Nanobody substitutions against a bacterial DUF721 domain-containing protein

The target was a bacterial DUF721 domain-containing protein, possibly a single domain of it, and the binder was a 114-residue nanobody.

Target sequence: MKRPYELGTVINKVLRDLHIEKKVYQSQALVVWNEAVGEKISKISKPERVVNGKLFVRVDSPGWRIELIHLKGSIIKRLNTRIGVDAITDIIFI

Starting nanobody: QVQLVETGGGLVQPGGSLRLSCTASGFTVSLRAMTWYRQAPGKQRELVAVILSRDSTTNYTDSVRGRFTISRDNTKNMVYLQMNSLKPEDTAVYYCNVFLRSSWGQGTQVTVSS

Predicted starting complex, target first:
Amino acid sequence: MKRPYELGTVINKVLRDLHIEKKVYQSQALVVWNEAVGEKISKISKPERVVNGKLFVRVDSPGWRIELIHLKGSIIKRLNTRIGVDAITDIIFI
Amino acid sequence: QVQLVETGGGLVQPGGSLRLSCTASGFTVSLRAMTWYRQAPGKQRELVAVILSRDSTTNYTDSVRGRFTISRDNTKNMVYLQMNSLKPEDTAVYYCNVFLRSSWGQGTQVTVSS
Repeated sequence: MKRPYELGTVINKVLRDLHIEKKVYQSQALVVWNEAVGEKISKISKPERVVNGKLFVRVDSPGWRIELIHLKGSIIKRLNTRIGVDAITDIIFI
Repeated sequence: QVQLVETGGGLVQPGGSLRLSCTASGFTVSLRAMTWYRQAPGKQRELVAVILSRDSTTNYTDSVRGRFTISRDNTKNMVYLQMNSLKPEDTAVYYCNVFLRSSWGQGTQVTVSS
């Protein structure tokens, strides 16, 4: 860690700007969802928000929700590939 | 497709200097926070320096502050790490990356003798 007085000014600015940049990348998951999951899944799902790297996706079909849980890892990979960084760490189906 | 190639490593005496280069393709370095990491044998990869996308603010880990300088050349789409006053404990493979990207290139070896 840096000395306290330098830490308070420089580190807060750096952390704030990286946090903003992280949020921008995370929000791109909402934009690329349909392409990442394909037409069939995009018709029965709606990405709503990203909180701390977790993408919340509404799924109105219990059968599809069970299937999507099994596909979660591959969907995260497709999302992050399209975003270009590892922005999404989990998907929460609601 | 994002690609990052690190060059400029080598063998140097304590107190010497090296300048590492990172050639980026598939994205524009001025639009992304860019990082340098290093990994010494038997140790975890650690962040060394960051340069922010918006105003080019830089920050460094304590062990290199005042000795290392991160910079970028937006016209060449490159990022640099100027390393001065090198010490044996700086011996490591150095990696350039985009903030939040977990895929790594081969890196470039820096060895500070004795």

The site comprised helical target residues between L7 and Q26, the helical I83, and the loop from G84 to A87. Numbering runs sequentially along each chain, without an antibody scheme. All structures and outcomes here were predicted, and none was measured. Each design was made from and compared with the baseline, the best design up to that point. The first baseline was the starting nanobody, which had no reliable modelled pose and so no contacts to assign.

The first design, S53K+L100Q, put a positive charge in the nanobody's CDR2 and a polar amide in CDR3. The pair was expected to hurt. The pose stayed uncertain, and neither substitution could be singled out.

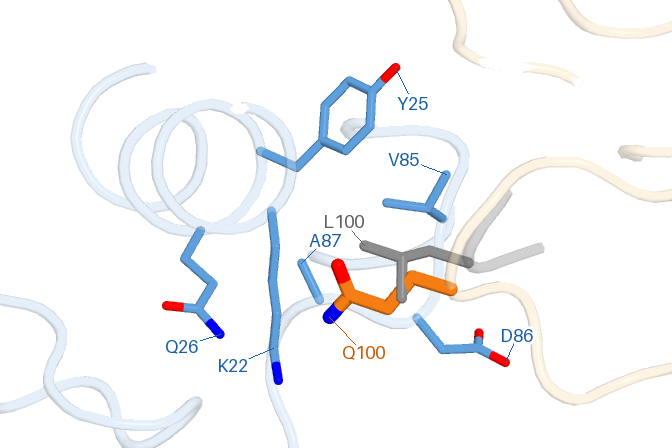
L100Q near target K22, Y25 and V85 to A87, with the old side chain gray, the new one orange and target residues blue, as in all close-ups. The close-ups each come from a single predicted structure, whose polar contacts are dashed; a bond that most other predictions lack is treated as absent in the text.

L52E exchanged a hydrophobic CDR2 side chain for an acidic one. It was computed to be unfavorable, with no dependable pose to show why.

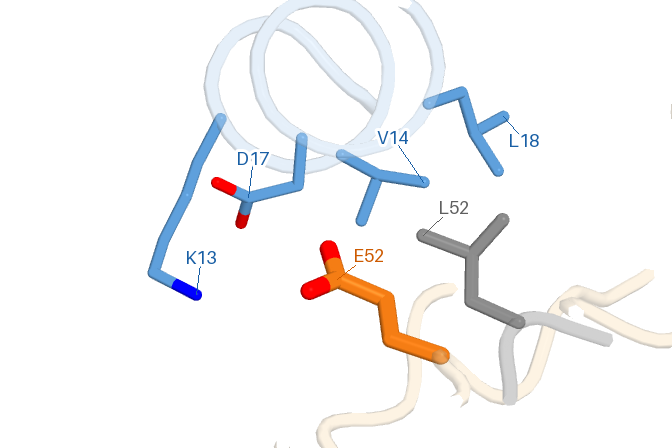
L52E with target K13, V14, D17 and L18.

F99S removed an aromatic ring from CDR3 and was expected to reduce affinity. The loss of nonpolar surface may have mattered, but the nanobody's placement remained unresolved.

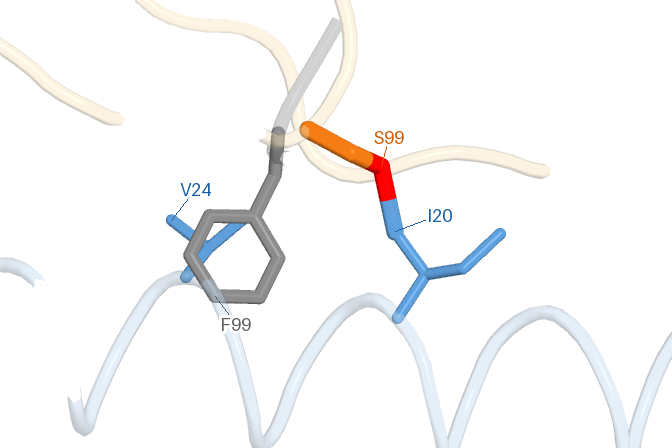
F99S with target I20 and V24, the old binder overlaid on the new pose.

S53R+R54Y shifted an arginine one place along CDR2 and added an aromatic ring. Together they were expected to hurt, and no trustworthy contacts emerged to explain it.

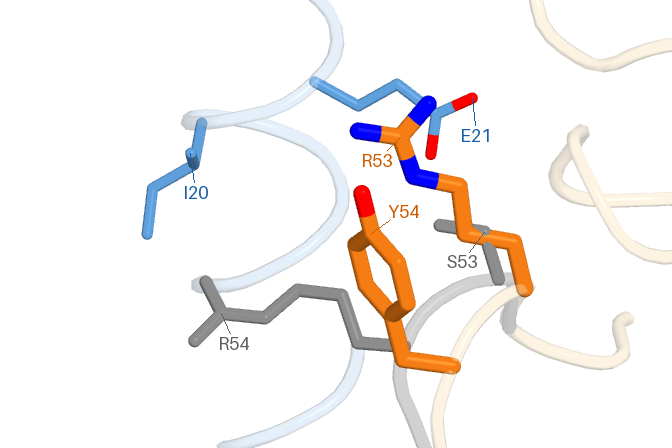
S53R+R54Y with target I20 and E21.

In CDR1, R32N replaced a long, charged side chain with a short, neutral one. The change was computed to be unfavorable, and the pose was still in doubt.

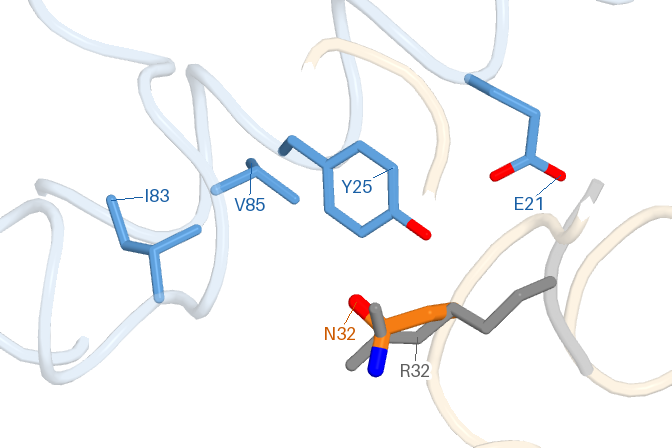
R32N with target E21, Y25, I83 and V85.

R32A+T57W trimmed the same arginine further and added bulk to CDR2. A reduction in affinity was expected. Neither new residue could be reliably placed on the target.

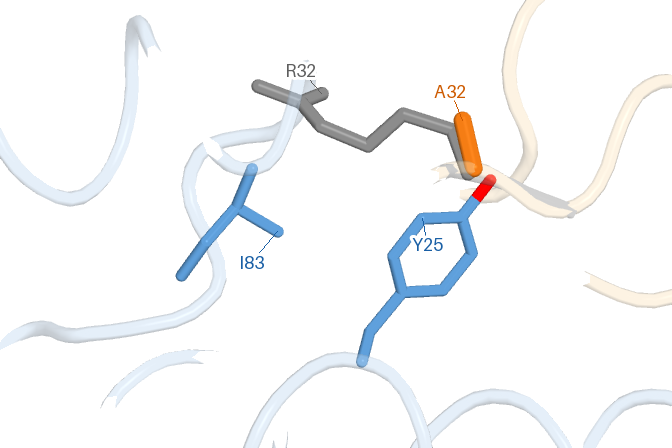
R32A with target Y25 and I83, the old binder overlaid on the new pose.

T57H introduced an imidazole ring at that CDR2 position. It was computed to be about neutral, left the pose unsettled and was not kept.

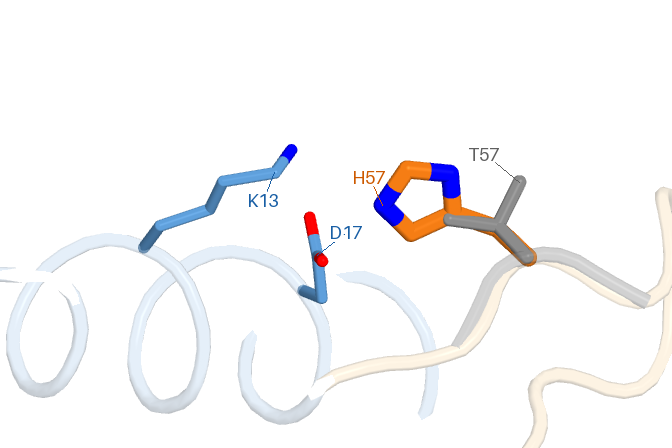
T57H with target K13 and D17, the old binder overlaid on the new pose.

L52W greatly enlarged the CDR2 leucine and was expected to hurt. As with L52E, there was no reliable interface from which to read a cause.

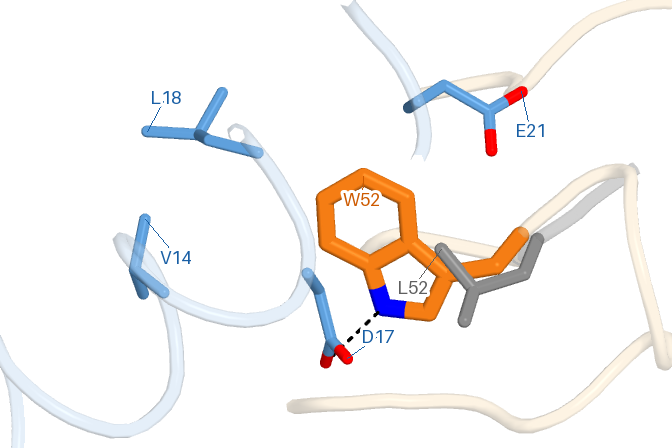
L52W with target V14, D17, L18 and E21, the old binder overlaid on the new pose.

S102K added a positive charge to CDR3. Little change in affinity was expected, and no firm pose appeared. The starting sequence remained the baseline.

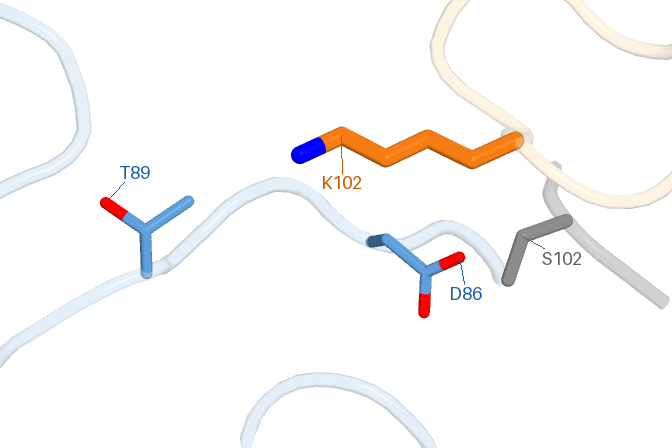
S102K with target D86 and T89.

N59L replaced a polar CDR2 amide with a hydrophobic side chain of similar size. This was expected to enhance affinity, and the design became the baseline. The nanobody now had a credible pose, with L59 resting against target I11 and V14. These nonpolar residues lie about one helical turn apart, and leucine probably covered them better than asparagine, which needs hydrogen-bond partners when buried.

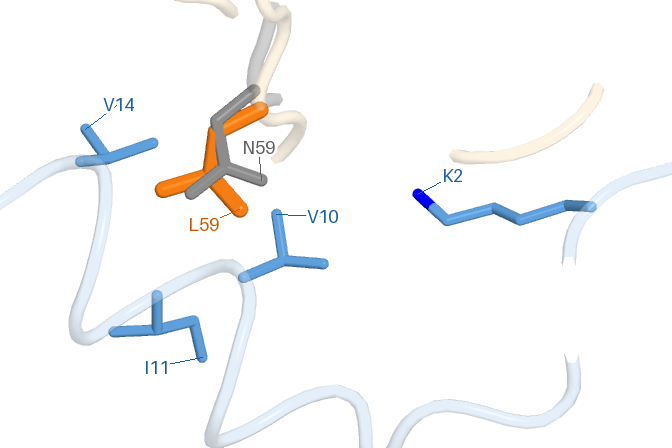
N59L with target K2, V10, I11 and V14.

L31F+R101Y made two peripheral residues aromatic. L31 in CDR1 had only grazed target E21 and Y25, and R101 in CDR3 had brushed D86. The combination was computed to be unfavorable, and the pose became uncertain again. Such light contacts did little to explain the result, and either substitution could have been responsible.

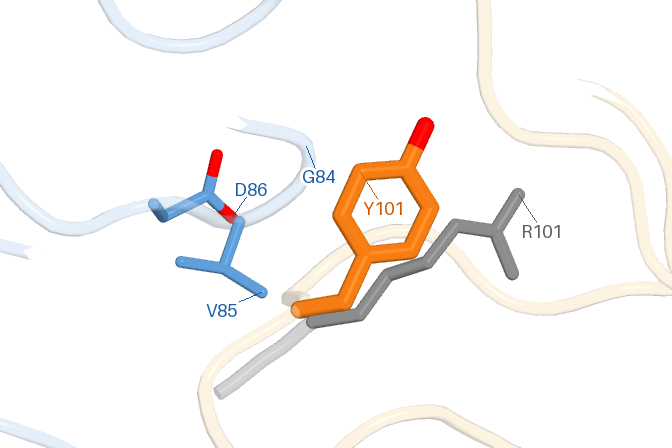
R101Y with target G84, V85 and D86.

D55R reversed a charge in CDR2, where D55 formed a salt bridge with target K13 but also sat near the like-charged D17. The reversal was expected to reduce affinity, and no dependable pose remained. The pairing with K13 was probably worth more than relief from repulsion by D17.

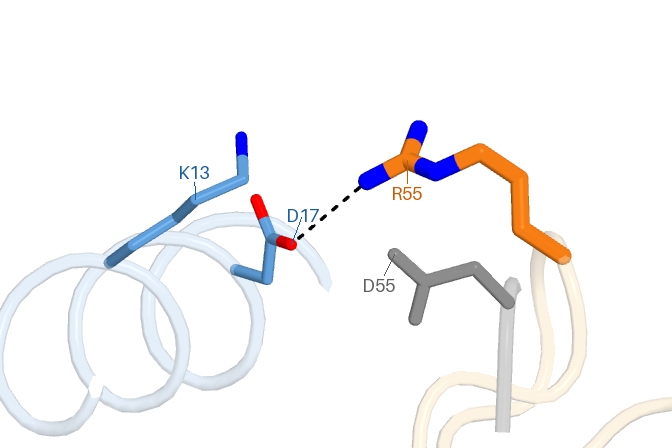
D55R with target K13 and D17.

L100M+S102Y altered two CDR3 residues facing the target loop. L100 lay against target K22 and V85 and made a backbone-to-backbone hydrogen bond with D86, while S102 hydrogen-bonded to D86 through both backbone and side chain. The pair was expected to help and was carried forward. M100 kept the leucine's contacts and also reached Y25 and A87. Y102 kept the backbone bond and traded the side-chain bond for packing against D86. Elsewhere, nanobody R32 lost a hydrogen bond to Y25, and R54 no longer sat near the like-charged K13. Broader packing by the flexible methionine and the ring was a plausible reason for the gain, though their shares could not be separated.

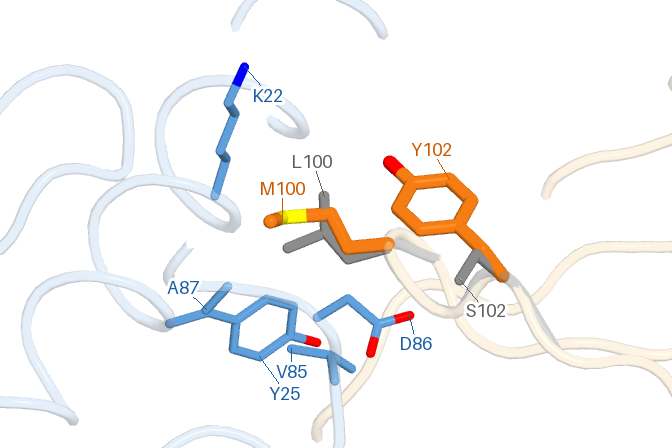
L100M+S102Y with target K22, Y25, V85, D86 and A87.

L52Y+M100L enlarged the CDR2 leucine, which sat against target V14, D17 and L18, and gave up the methionine that touched K22, Y25 and V85 to A87. The design was computed to be strongly unfavorable and lost its reliable pose. Leucine at 100 had supported a pose before, so crowding by Y52 was a reasonable suspect, in keeping with L52W, but it was not tested alone.

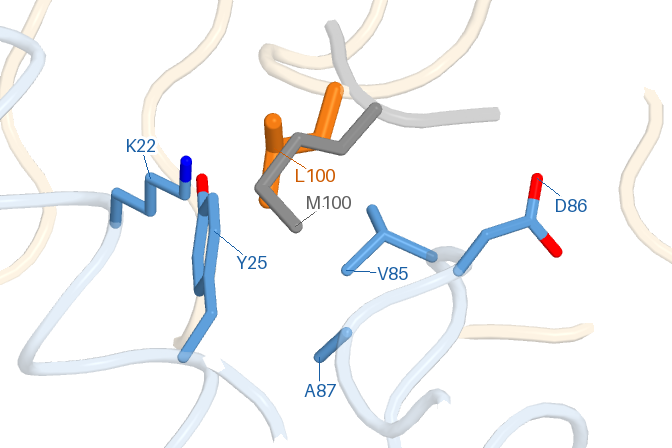
M100L with target K22, Y25, V85, D86 and A87.

T57S+Y102S shrank two side chains. T57 had leaned on target K13, and Y102 on D86. The pair was expected to hurt. S57 only skimmed K13 and V14, while S102 regained its side-chain hydrogen bond to D86. Nanobody V50 picked up L18, but V2 lost G84 and M100 lost Y25. Thinner packing in both areas probably outweighed the restored bond.

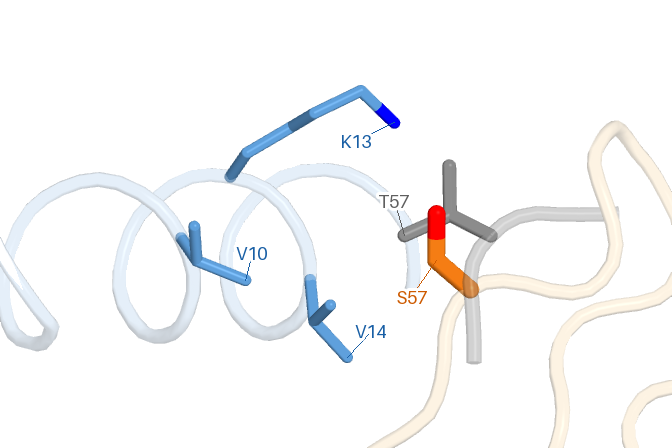
T57S with target V10, K13 and V14.

F99W+Y102D changed both aromatic residues of CDR3. F99 nestled against target L18, E21 and K22, and Y102 covered D86. Reduced affinity was expected. W99 still touched L18 and hydrogen-bonded to its backbone, but lost E21 and K22, and D102 kept only the backbone bond to D86. Lost packing at either position could have been the cause, and an aspartate was also an unlikely partner for the acidic D86.

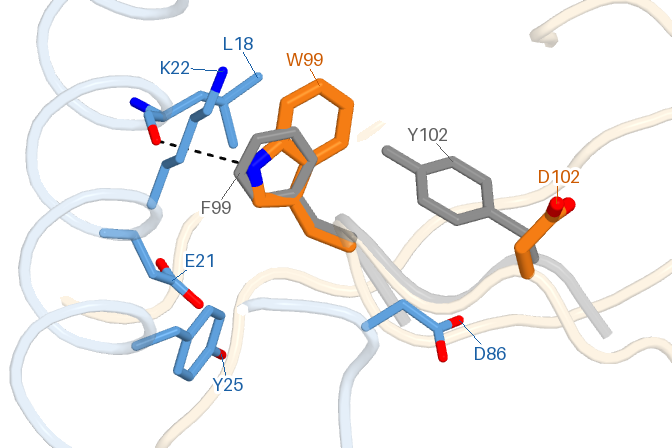
F99W+Y102D with target L18, E21, K22, Y25 and D86.

A33S added a hydroxyl to a CDR1 residue whose backbone already hydrogen-bonded to target E21. It was computed to be favorable and entered the baseline. S33 kept that bond and made a second to E21 with its side chain, while nanobody R54 gained a salt bridge with D17. The hydroxyl likely gave the carboxylate another donor at little cost in bulk.

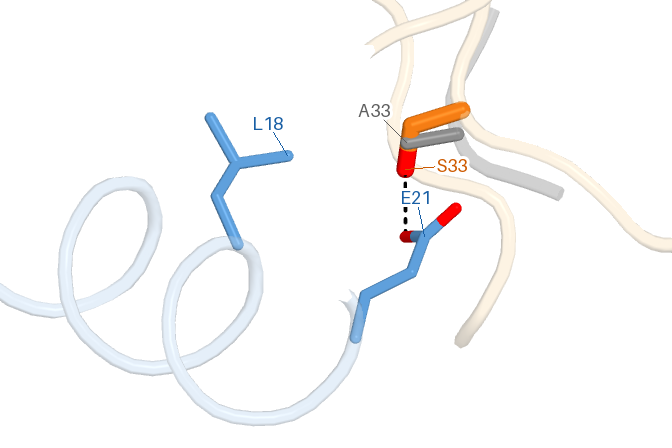
A33S with target L18 and E21.

D55Y put a neutral ring in place of the aspartate that paired with target K13 and lay near D17. The substitution was expected to hurt. Y55 found no lasting contact, and three others disappeared: the R54 salt bridge with D17, T57 against K13, and L59 against I11. Taken with D55R, this suggested that the acidic side chain helped hold CDR2 on the helix.

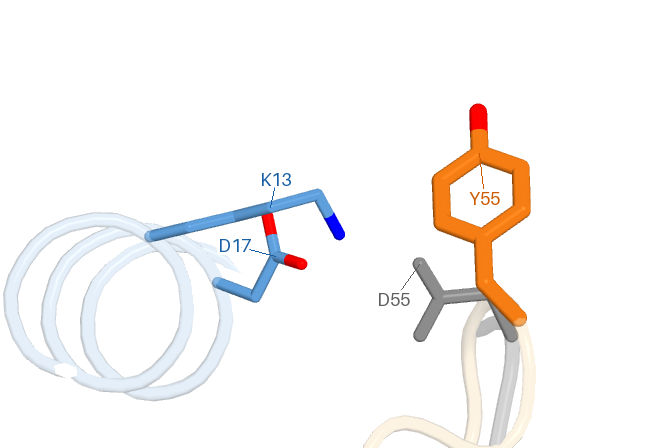
D55Y with target K13 and D17.

L52T placed a smaller, partly polar residue where leucine touched target V14, D17 and L18. Affinity was expected to stay about the same, and the baseline was retained. T52 reached only V14, but R54 now packed against D17, and T57 exchanged its packing on K13 for a hydrogen bond while also touching V14. These neighbors may have made up for the lost contacts.

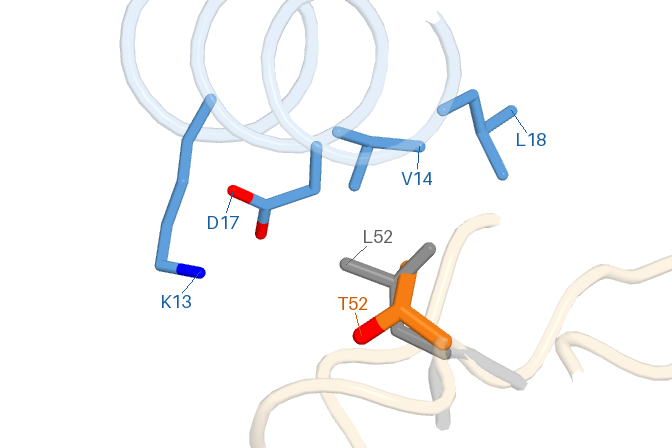
L52T with target K13, V14, D17 and L18.

The best design overall was A33S+N59L+L100M+S102Y. It was computed to be far more favorable than the start, although its interface was modelled with only moderate confidence.

Final nanobody: QVQLVETGGGLVQPGGSLRLSCTASGFTVSLRSMTWYRQAPGKQRELVAVILSRDSTTLYTDSVRGRFTISRDNTKNMVYLQMNSLKPEDTAVYYCNVFMRYSWGQGTQVTVSS

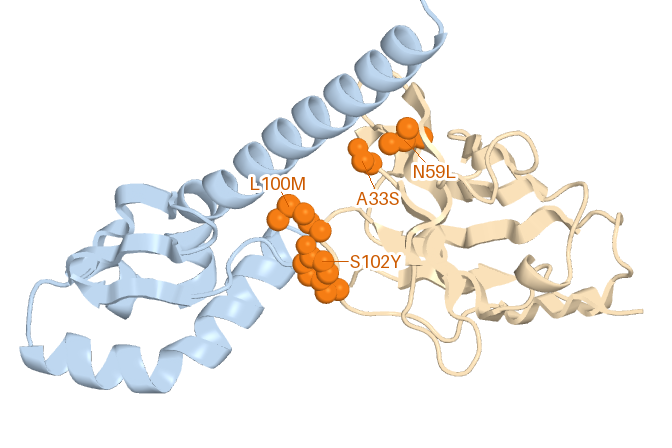
The final complex, with the target pale blue, the binder pale orange and side chains that differ from the start as orange spheres.

Against this target, the predictions favored nonpolar cover of the helical face, with matched polar groups alongside it. The nanobody did best with a hydrophobic residue at 59, leucine on target I11 and V14, and a modest side chain at 52 near V14 and L18, where leucine and threonine fared alike. F99 covered L18, E21 and K22. Among polar contacts, the predictions favored a small hydrogen-bond donor at 33 for E21 and an aspartate at 55 for K13. Nanobody S53 also bonded to E21, R54 paired with D17 and T57 rested on K13.

Toward the target loop, the predictions favored M100 and Y102 as a pair, combining backbone hydrogen bonds to D86 with packing on K22 and V85 to A87. Nanobody R32 lay against Y25 and bonded to the I83 backbone, and V2 touched G84. Substitutions to avoid, by the same predictions, were an acid or a large ring at 52, a basic or aromatic residue at 55, and replacement of F99 or R32. Some of that evidence came from paired substitutions or uncertain poses and was weaker for it.